# Nanobody variants against a DUF982 domain-containing protein

The target was a DUF982 domain-containing protein, or possibly one domain of it: MMEIQWGQPVAFVLPHDGEIERFSTIEKVRYWLRRRWPVSDAAQDTALAKVESAMDCMSPVEEARRAFLVAALTAGFEPTDAH

The starting nanobody (VHH) was: EVQLVESGGGLVQPGGSLRLSCAASGRIFSAYFMAWYRQAPGKGRELVAGILSEDLIVYADSVKGRFTISRDNAKNTLYLQMNSLRPEDTAVYYCVAYDLSPDGDSPDPGSLIHYWGQGTLVTVSS

Predicted complex (target, then binder):
């Protein structure tokens, strides 16, 4: 089964256990926003709305990606270094 | 390539105010998430405030109602207005820009391209 790709995968260090979690598909992102998200705030709400809109082909995947990245940073997910 | 230079830090009494500025070299793009992080001595870095657009502004709970983030794209400058300062706000404050484009230039899969300033010290003490 092929999942929708959304560009280059992004990885974060999770704040509660220090494990690295990689996000490469919009389906995994939706699952985390709906079921595994550690906070409840406006950034999460925006990300989920844009992710669901993109999965319904109503808006660009790039908008969903940006909103998810903001929500992750706000939730304390720490990006891996990119250099 | 983006360089970020913070200014406006200093010593202030509890209840006081400071305005931090971050001058960015190059153009600030709409896909860049601009943020302020801080690091108190002996602690990890934490997000203070971030802005992608006027419709997507976030604050840490500890600063809501006291701090205001804003950006002036014509001047390539990010601001943090800090009011009602408390001793626990003492930290080095960093300006950060995240490139949120899906195809970033990173050669390392899973990485998120970002740029950090050198930091400006804010001390809140009697």
């Amino acid at each position: 089964m092929m999942e929708i790709q959304w560009g280059q995968p992004v990885a974060f260090v999770l704040p509660h256990d220090g494990e690295i979690e990689r996000f490469s598909t919009i389906e995994k992102v939706r699952y985390w926003l709906r079921r595994r998200w550690p906070v409840s705030d406006a950034a999460q709400d925006t990300a989920l709305a844009k992710v669901e809109s993109a999965m319904d082909c109503m808006s660009p995947v790039e908008e969903a990606r940006r909103a998810f990245l903001v929500a992750a940073l706000t939730a304390g997910f720490e990006p891996t270094d990119a250099h | 390539e983006v360089q970020l230079v913070e200014s406006g830090g200093g010593l202030v009494q509890p209840g006081g105010s400071l305005r931090l500025s971050c001058a960015a070299s190059g153009r600030i793009f709409s896909a860049y998430f601009m943020a302020w992080y801080r690091q108190a001595p002996g602690k990890g870095r934490e997000l203070v405030a971030g802005i992608l657009s006027e419709d997507l502004i976030v604050y840490a709970d500890s600063v809501k109602g006291r701090f205001t983030i804003s950006r002036d794209n014509a001047k390539n400058t990010l601001y943090l207005q800090m009011n009602s300062l408390r001793p626990e706000d003492t930290a080095v404050y960093y300006c950060v820009a995240y490139d949120l484009s899906p195809d970033g230039d990173s050669p390392d899969p899973g990485s998120l391209i970002h740029y950090w300033g050198q930091g400006t010290l804010v001390t809140v003490s009697s």

In the starting model, the site combined a helical face with a neighbouring strand and the target's C-terminal loop. Target Val70, Leu73 and Thr74 formed a largely nonpolar patch under binder Phe33 in CDR1, framework Leu47, and Leu52, Leu56 and Val58 in CDR2. The long CDR3 covered more of the helix, hydrogen-bonded to the target backbone at Pro9 and Ala11, and lay against target Pro79 to Asp81.

No experiment stands behind these structures or binding outcomes; all are predictions. Numbering is sequential along each chain and follows no antibody scheme. Every edit was made in the binder, and each step was compared with the template, meaning the best design up to that point.

## Step 1: Leu100Gln + Ser106Thr + Leu112Trp

All three edits fell in CDR3. Leu100 had rested on target Arg66 and Leu69, Ser106 had grazed Gln8, and Leu112 had lain against Pro79. The variant was predicted to bind far worse and was set aside. It had no reliable placement on the target. A polar group at 100 or a bulky ring at 112 could have disrupted packing, but the effects could not be separated.

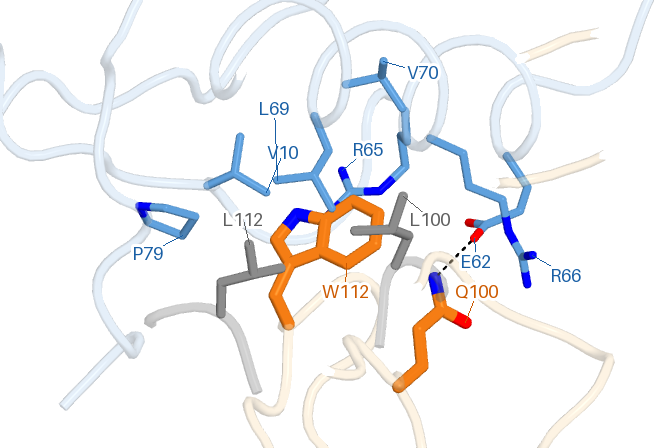
Leu112Trp and Leu100Gln near target Arg66, Leu69 and Pro79, with old side chains in gray, new ones in orange and target residues in blue. The close-ups each come from a single predicted structure, whose polar contacts are dashed; the text goes by what most predictions agree on, which may be fewer bonds.

## Step 2: Pro109Leu

Pro109 in CDR3 had only brushed target Gln8. Predicted binding was about the same with leucine, and the template kept proline. Leucine found no lasting contact, the pose shifted, and binder Gly110 lost its backbone hydrogen bonds to target Pro9 and Ala11. The contacts did not explain why those losses were tolerated.

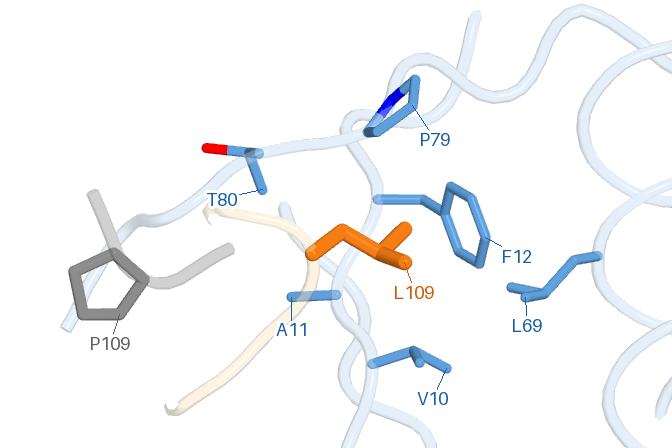
Pro109Leu near target Val10, Ala11 and Pro79, with the old binder superimposed on the new pose.

## Step 3: Ser111Ala

Ser111 in CDR3 had made glancing contact with target Pro9, Thr80 and Ala82. Removing its hydroxyl was expected to leave affinity essentially unchanged, so serine stayed. Alanine just reached Thr80, and the hydroxyl had apparently contributed little in this template.

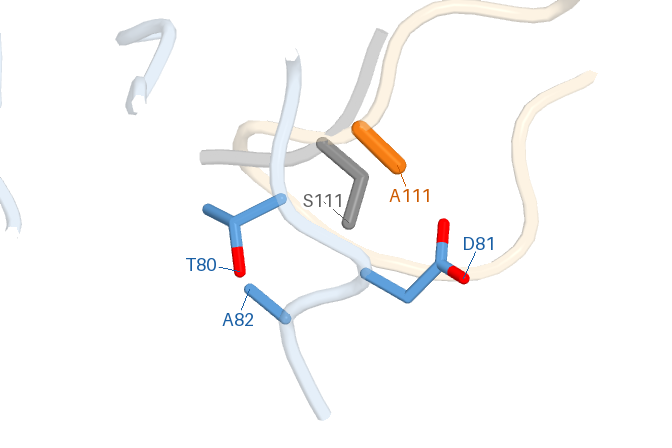
Ser111Ala beside target Thr80, Asp81 and Ala82.

## Step 4: Phe33Gly

The ring of Phe33 in CDR1 had covered target Val70 and Leu73. With glycine there, the nanobody was predicted to bind more weakly, and the edit was dropped. No dependable bound structure emerged. Deleting the side chain probably left a gap over the nonpolar patch and may also have loosened CDR1.

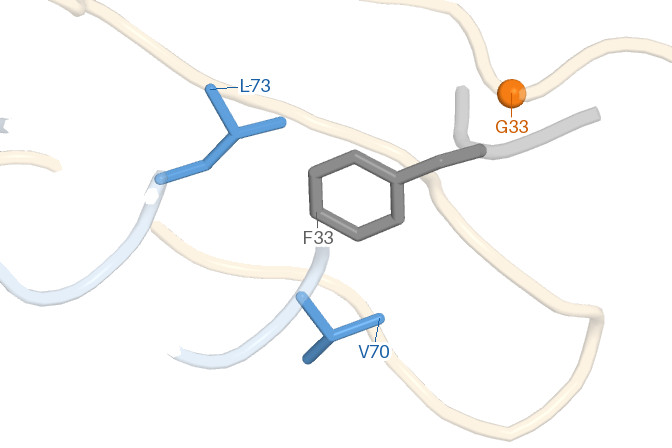
Phe33Gly with target Val70 and Leu73.

## Step 5: Gly110Asp

Gly110 in CDR3 had used its backbone to hydrogen-bond with target Pro9, Ala11 and Thr80. The aspartate variant was predicted to bind better and became the template. Of those bonds, Asp110 kept the one to Ala11, while also packing against Ala11 and Arg22 and forming a salt bridge with Arg22. The backbone of binder Pro109 gained a hydrogen bond to target Gln8. The likely benefit was a side chain that could reach the arginine and complement its charge.

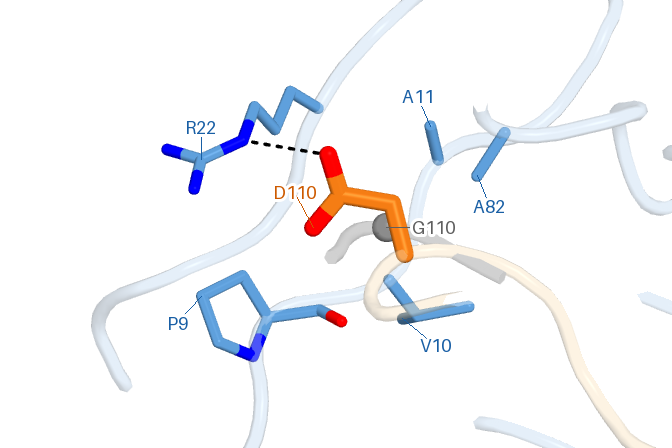
Gly110Asp with target Pro9, Val10, Ala11 and Arg22.

## Step 6: Phe33Tyr

This edit added a hydroxyl to the CDR1 ring that sat on target Val70 and Leu73. It was expected to reduce affinity sharply, and phenylalanine was retained. The complex could not be modelled with confidence. A plausible reading is that the snug, nonpolar site offered the hydroxyl neither room nor a hydrogen-bond partner.

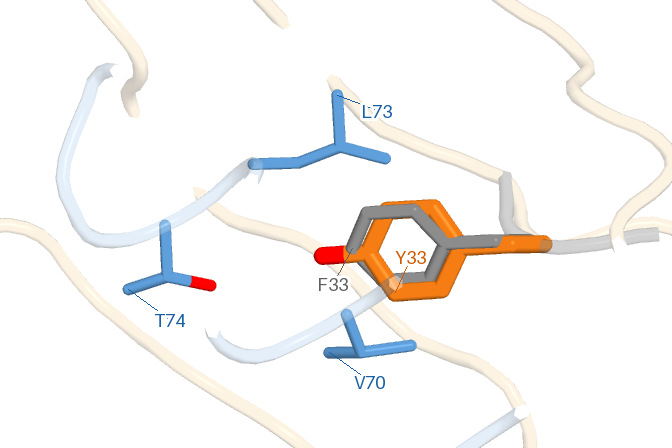
Phe33Tyr near target Val70, Leu73 and Thr74, with the variant superimposed on the earlier pose.

## Step 7: Asp110Trp

Asp110 had paired with target Arg22 and bonded to the backbone of Ala11. The tryptophan variant was predicted to bind about equally well, so aspartate remained. The salt bridge disappeared, but the backbone bond survived, and tryptophan spread across target Pro9, Val10, Ala11, Arg22 and Ser24. Broader packing seemingly made up for the missing charge.

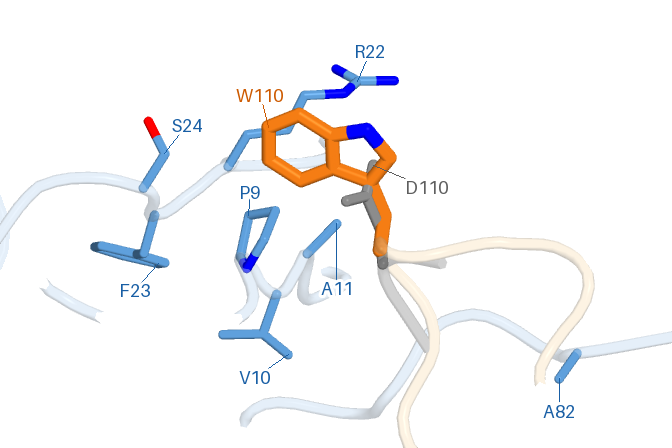
Asp110Trp with target Pro9, Val10, Ala11, Arg22 and Ser24.

## Step 8: Ser111Val

In this template, Ser111 had lightly touched target Thr80 and Ala82. Valine made no appreciable difference to predicted affinity and was not adopted. It did settle against target Asp81 and Ala82, but contact so near the chain end, which may be mobile, was perhaps worth little.

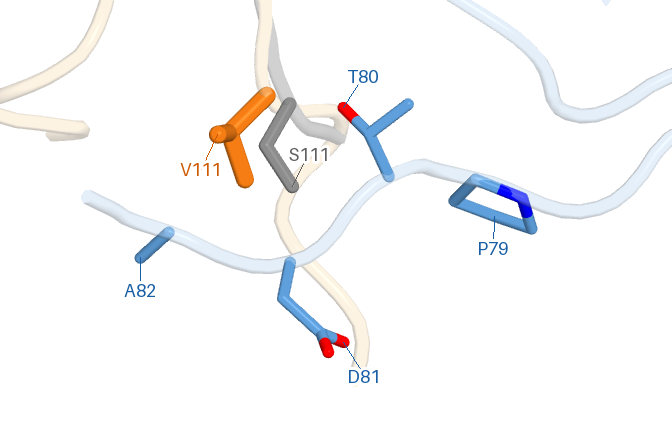
Ser111Val beside target Pro79, Thr80, Asp81 and Ala82.

## Step 9: Val58Phe + Leu100Ile + Asp110Met

Val58 in CDR2 had contacted target Thr74. In CDR3, Leu100 had lain on target Arg66 and Leu69, and Asp110 had engaged Ala11 and Arg22. The combination was predicted to bind much more weakly and was discarded. Its binding mode was uncertain. Crowding at 58, altered branching at 100 and loss of charge at 110 were all possible causes.

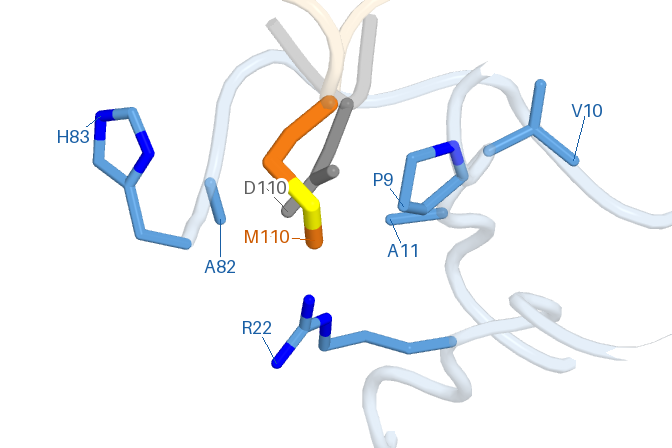
Asp110Met with target Pro9, Val10, Ala11 and Arg22.

## Step 10: Asp108Leu

Asp108 in CDR3 had skimmed target Gln8 and Ala82. Leucine was expected to reduce affinity, and the template was unchanged. The new residue only grazed Gln8, and binder Pro109 lost its backbone hydrogen bond to that glutamine. Since aspartate had made so little direct contact, it may have helped by supporting the loop's shape.

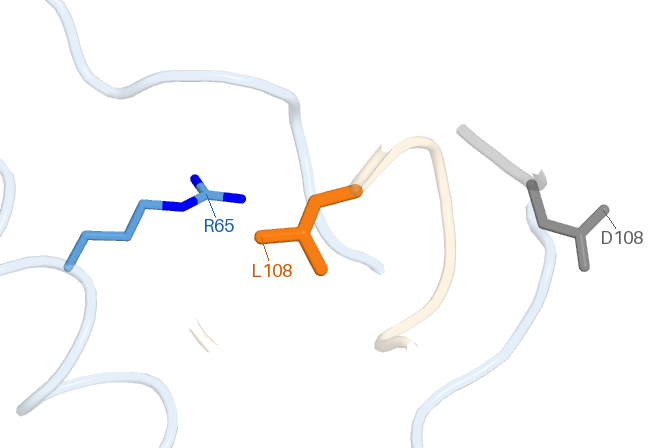
Asp108Leu and target Arg65, with the old binder superimposed on the new pose.

## Step 11: Pro102Ser

Pro102 in CDR3 had leaned on target Glu62. Predicted binding stayed about level, and the edit was not taken up at this step. Serine lay against target Arg65 instead, apparently exchanging one contact on the helix for another of similar value.

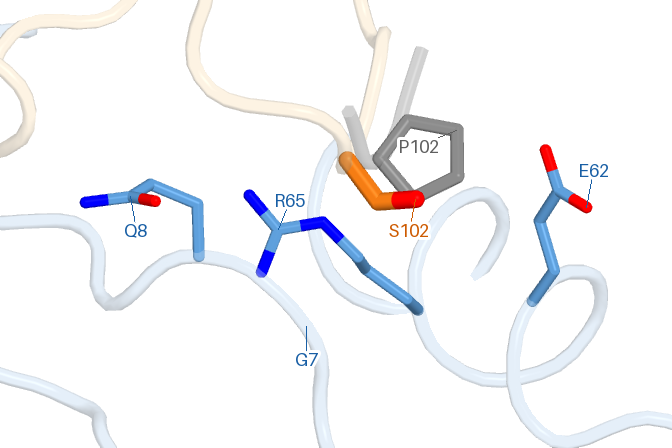
Pro102Ser with target Gly7, Gln8, Glu62 and Arg65.

## Step 12: Leu100Val + Asp103Asn + Asp110Asn

Within CDR3, Leu100 had spanned target Arg66 and Leu69, Asp103 had brushed Gln8, and Asp110 had held Ala11 and Arg22. This variant was predicted to bind worse and was not kept. Val100 reached only Leu69, and Asn103 had no persistent contact. Asn110 made backbone hydrogen bonds with target Ala11 and Thr80 but no longer engaged Arg22, and binder Pro109 lost its bond to target Gln8. Reduced packing at 100 and the uncompensated loss of the salt bridge were both reasonable suspects, though neither was isolated.

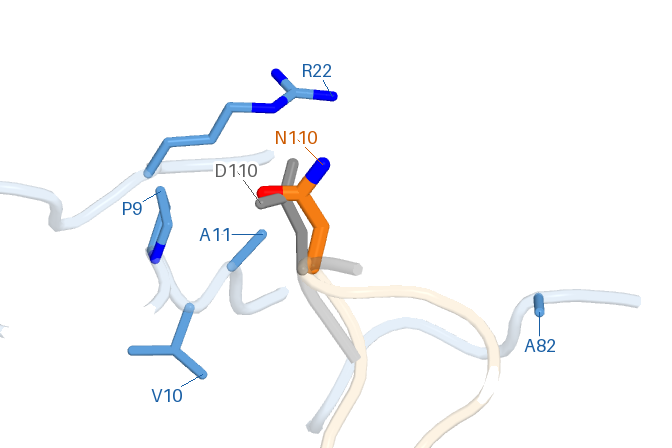
Asp110Asn with target Pro9, Val10, Ala11 and Arg22.

## Step 13: Met34Leu + Val58Pro + Pro102Ser

Met34 in CDR1 had made no stable target contact, Val58 had touched target Thr74, and Pro102 had rested on Glu62. Together the edits were expected to enhance affinity, and all three entered the template. Leu34 stayed off the interface, Pro58 contacted both Val70 and Thr74, and Ser102 lightly touched target Gly7, Gln8, Glu62 and Arg65. Pro102Ser alone had been neutral, which pointed toward the other edits or the combination. Wider packing by Pro58 was a plausible explanation, but an internal effect of Leu34 could not be excluded.

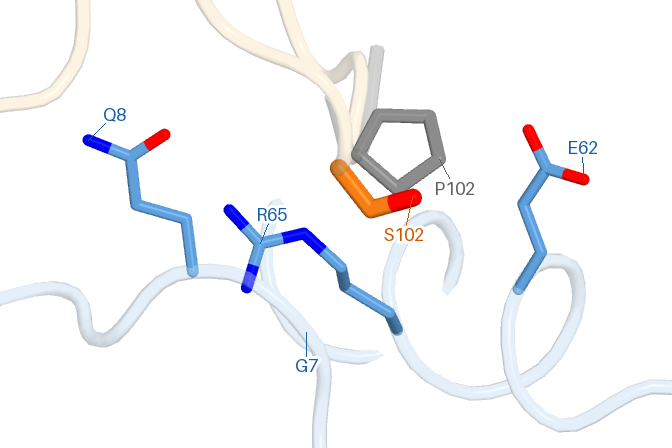
The Pro102Ser edit of this step near target Gly7, Gln8, Glu62 and Arg65.

## Step 14: Pro58Leu + Leu100Phe + Ser102Gly

Pro58 had sat on target Val70 and Thr74, Leu100 on Arg66 and Leu69, and Ser102 at the rim near Gln8 and Glu62. The nanobody was predicted to bind far worse, so none of these edits was carried forward. No trustworthy pose was obtained. Larger side chains may have crowded the helix, or glycine may have slackened CDR3.

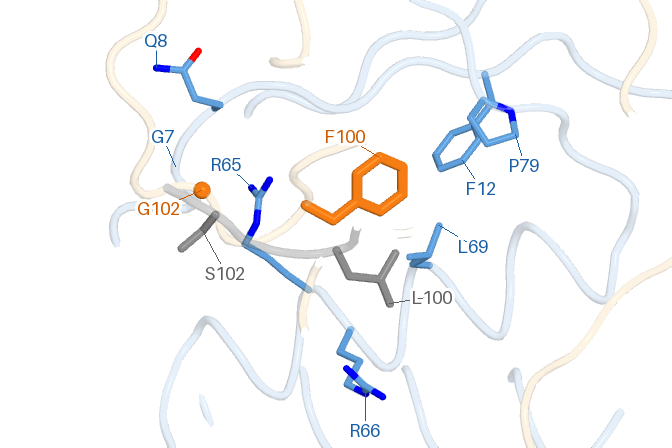
Leu100Phe and Ser102Gly near target Gln8, Arg65, Arg66 and Leu69.

## Step 15: Ser106Pro

Ser106 in CDR3 had no consistent target contact in this template. The proline variant was predicted to bind much as before, and serine was kept. Pro106 grazed target Gln8, while binder Pro107 came to rest on target Ala82. These peripheral contacts seemed to bring no net benefit.

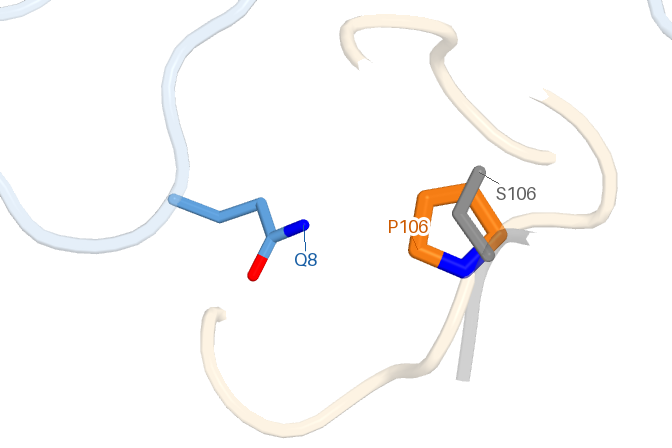
Ser106Pro with target Gln8.

## Step 16: Asp105Ile

Asp105 in CDR3 had likewise lacked a steady partner on the target. With isoleucine, the nanobody was predicted to bind far more tightly, and this became the template. Ile105 packed against target Gln8 and Val10. Elsewhere, binder Asp55 gained a salt bridge with target Lys50, and binder Pro109 traded its hydrogen bond to Gln8 for packing against target Thr80 and Asp81. Binder Asp110 stopped packing against target Ala11. The branched hydrocarbon probably buried nonpolar surface that aspartate had left unused, and the wider adjustments may have added to the gain.

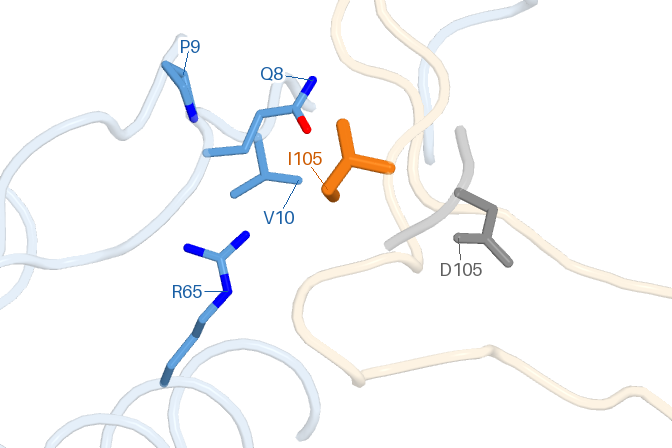
Asp105Ile near target Gln8, Pro9 and Val10, with the old binder superimposed on the new pose.

## Step 17: Ser102Gly

Ser102 had been in marginal contact with target Gln8 and Glu62. Glycine was expected to reduce affinity and was not adopted. It just reached target Arg66, to which the backbone of binder Leu100 gained a hydrogen bond, and binder Asp110 again packed against target Ala11. However, binder Leu47 lost its packing with target Thr74, as did binder Pro109 with Thr80 and Asp81. Since proline and serine had been interchangeable, glycine's extra backbone freedom may have unsettled the fit.

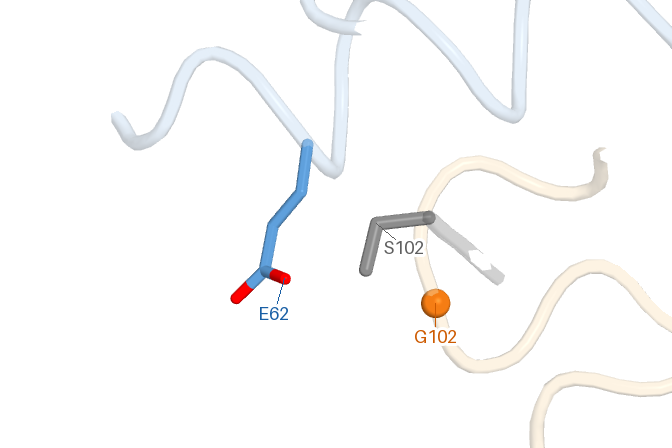
Ser102Gly with target Glu62.

## Step 18: Ile105Trp

Ile105 had nestled against target Gln8 and Val10. The tryptophan variant was predicted to bind more weakly, so isoleucine stayed. Trp105 made no sustained contact with the target, suggesting that hydrophobicity was not enough and that the indole was too large or the wrong shape for this spot.

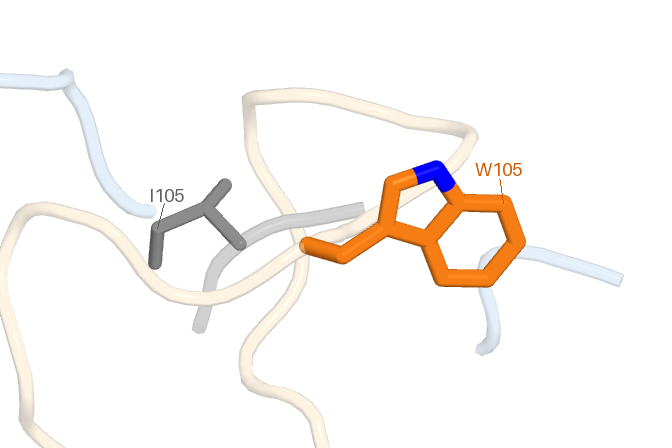
Ile105Trp, with the old binder superimposed on the new pose.

## The final design and the target's preferences

The best design overall was the template from step 16: EVQLVESGGGLVQPGGSLRLSCAASGRIFSAYFLAWYRQAPGKGRELVAGILSEDLIPYADSVKGRFTISRDNAKNTLYLQMNSLRPEDTAVYYCVAYDLSSDGISPDPDSLIHYWGQGTLVTVSS

It carried Met34Leu + Val58Pro + Pro102Ser + Asp105Ile + Gly110Asp. It was predicted to bind far better than the starting nanobody, with a confidently modelled interface.

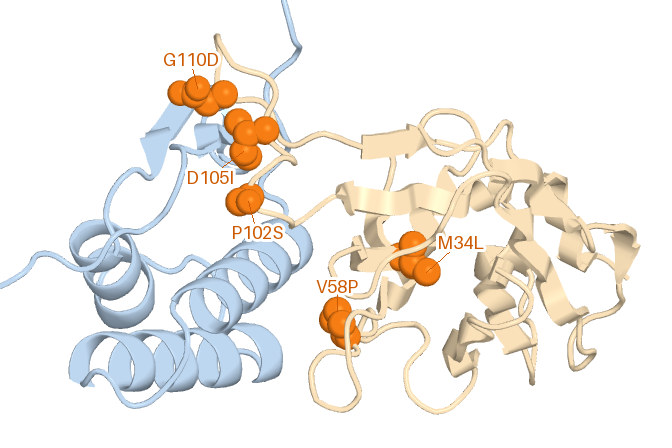
The whole final complex, with the target in pale blue, the binder in pale orange and side chains that differ from the start as orange spheres.

On the helical face, the predictions favored close nonpolar packing. Binder Phe33, Leu47, Leu52, Pro58 and Tyr98 covered target Val70, Leu73 and Thr74, and binder Leu100 lay on target Arg66 and Leu69. Position 33 preferred a plain aromatic ring to either glycine or tyrosine. The case for proline at 58 and leucine at 100 was less direct, because those positions changed only alongside others, although every variant that replaced Leu100 was predicted to bind worse. Binder Asp55 paired with target Lys50, and binder Leu112 contacted target Phe12, Leu73 and Pro79, but neither was tested alone.

Along the target's strand and the loop leading into it, the predictions favored a medium-sized aliphatic side chain, isoleucine, at binder position 105 against target Gln8 and Val10. At 110 they favored a residue that kept the backbone bond to target Ala11 and also engaged Arg22, through either aspartate's charge or tryptophan's broad packing. Binder positions 106, 109 and 111 tolerated the single edits tried, without gain. The changes to avoid, on these predictions, were removing or hydroxylating the ring at 33, and placing glycine at 102, tryptophan at 105 or leucine at 108.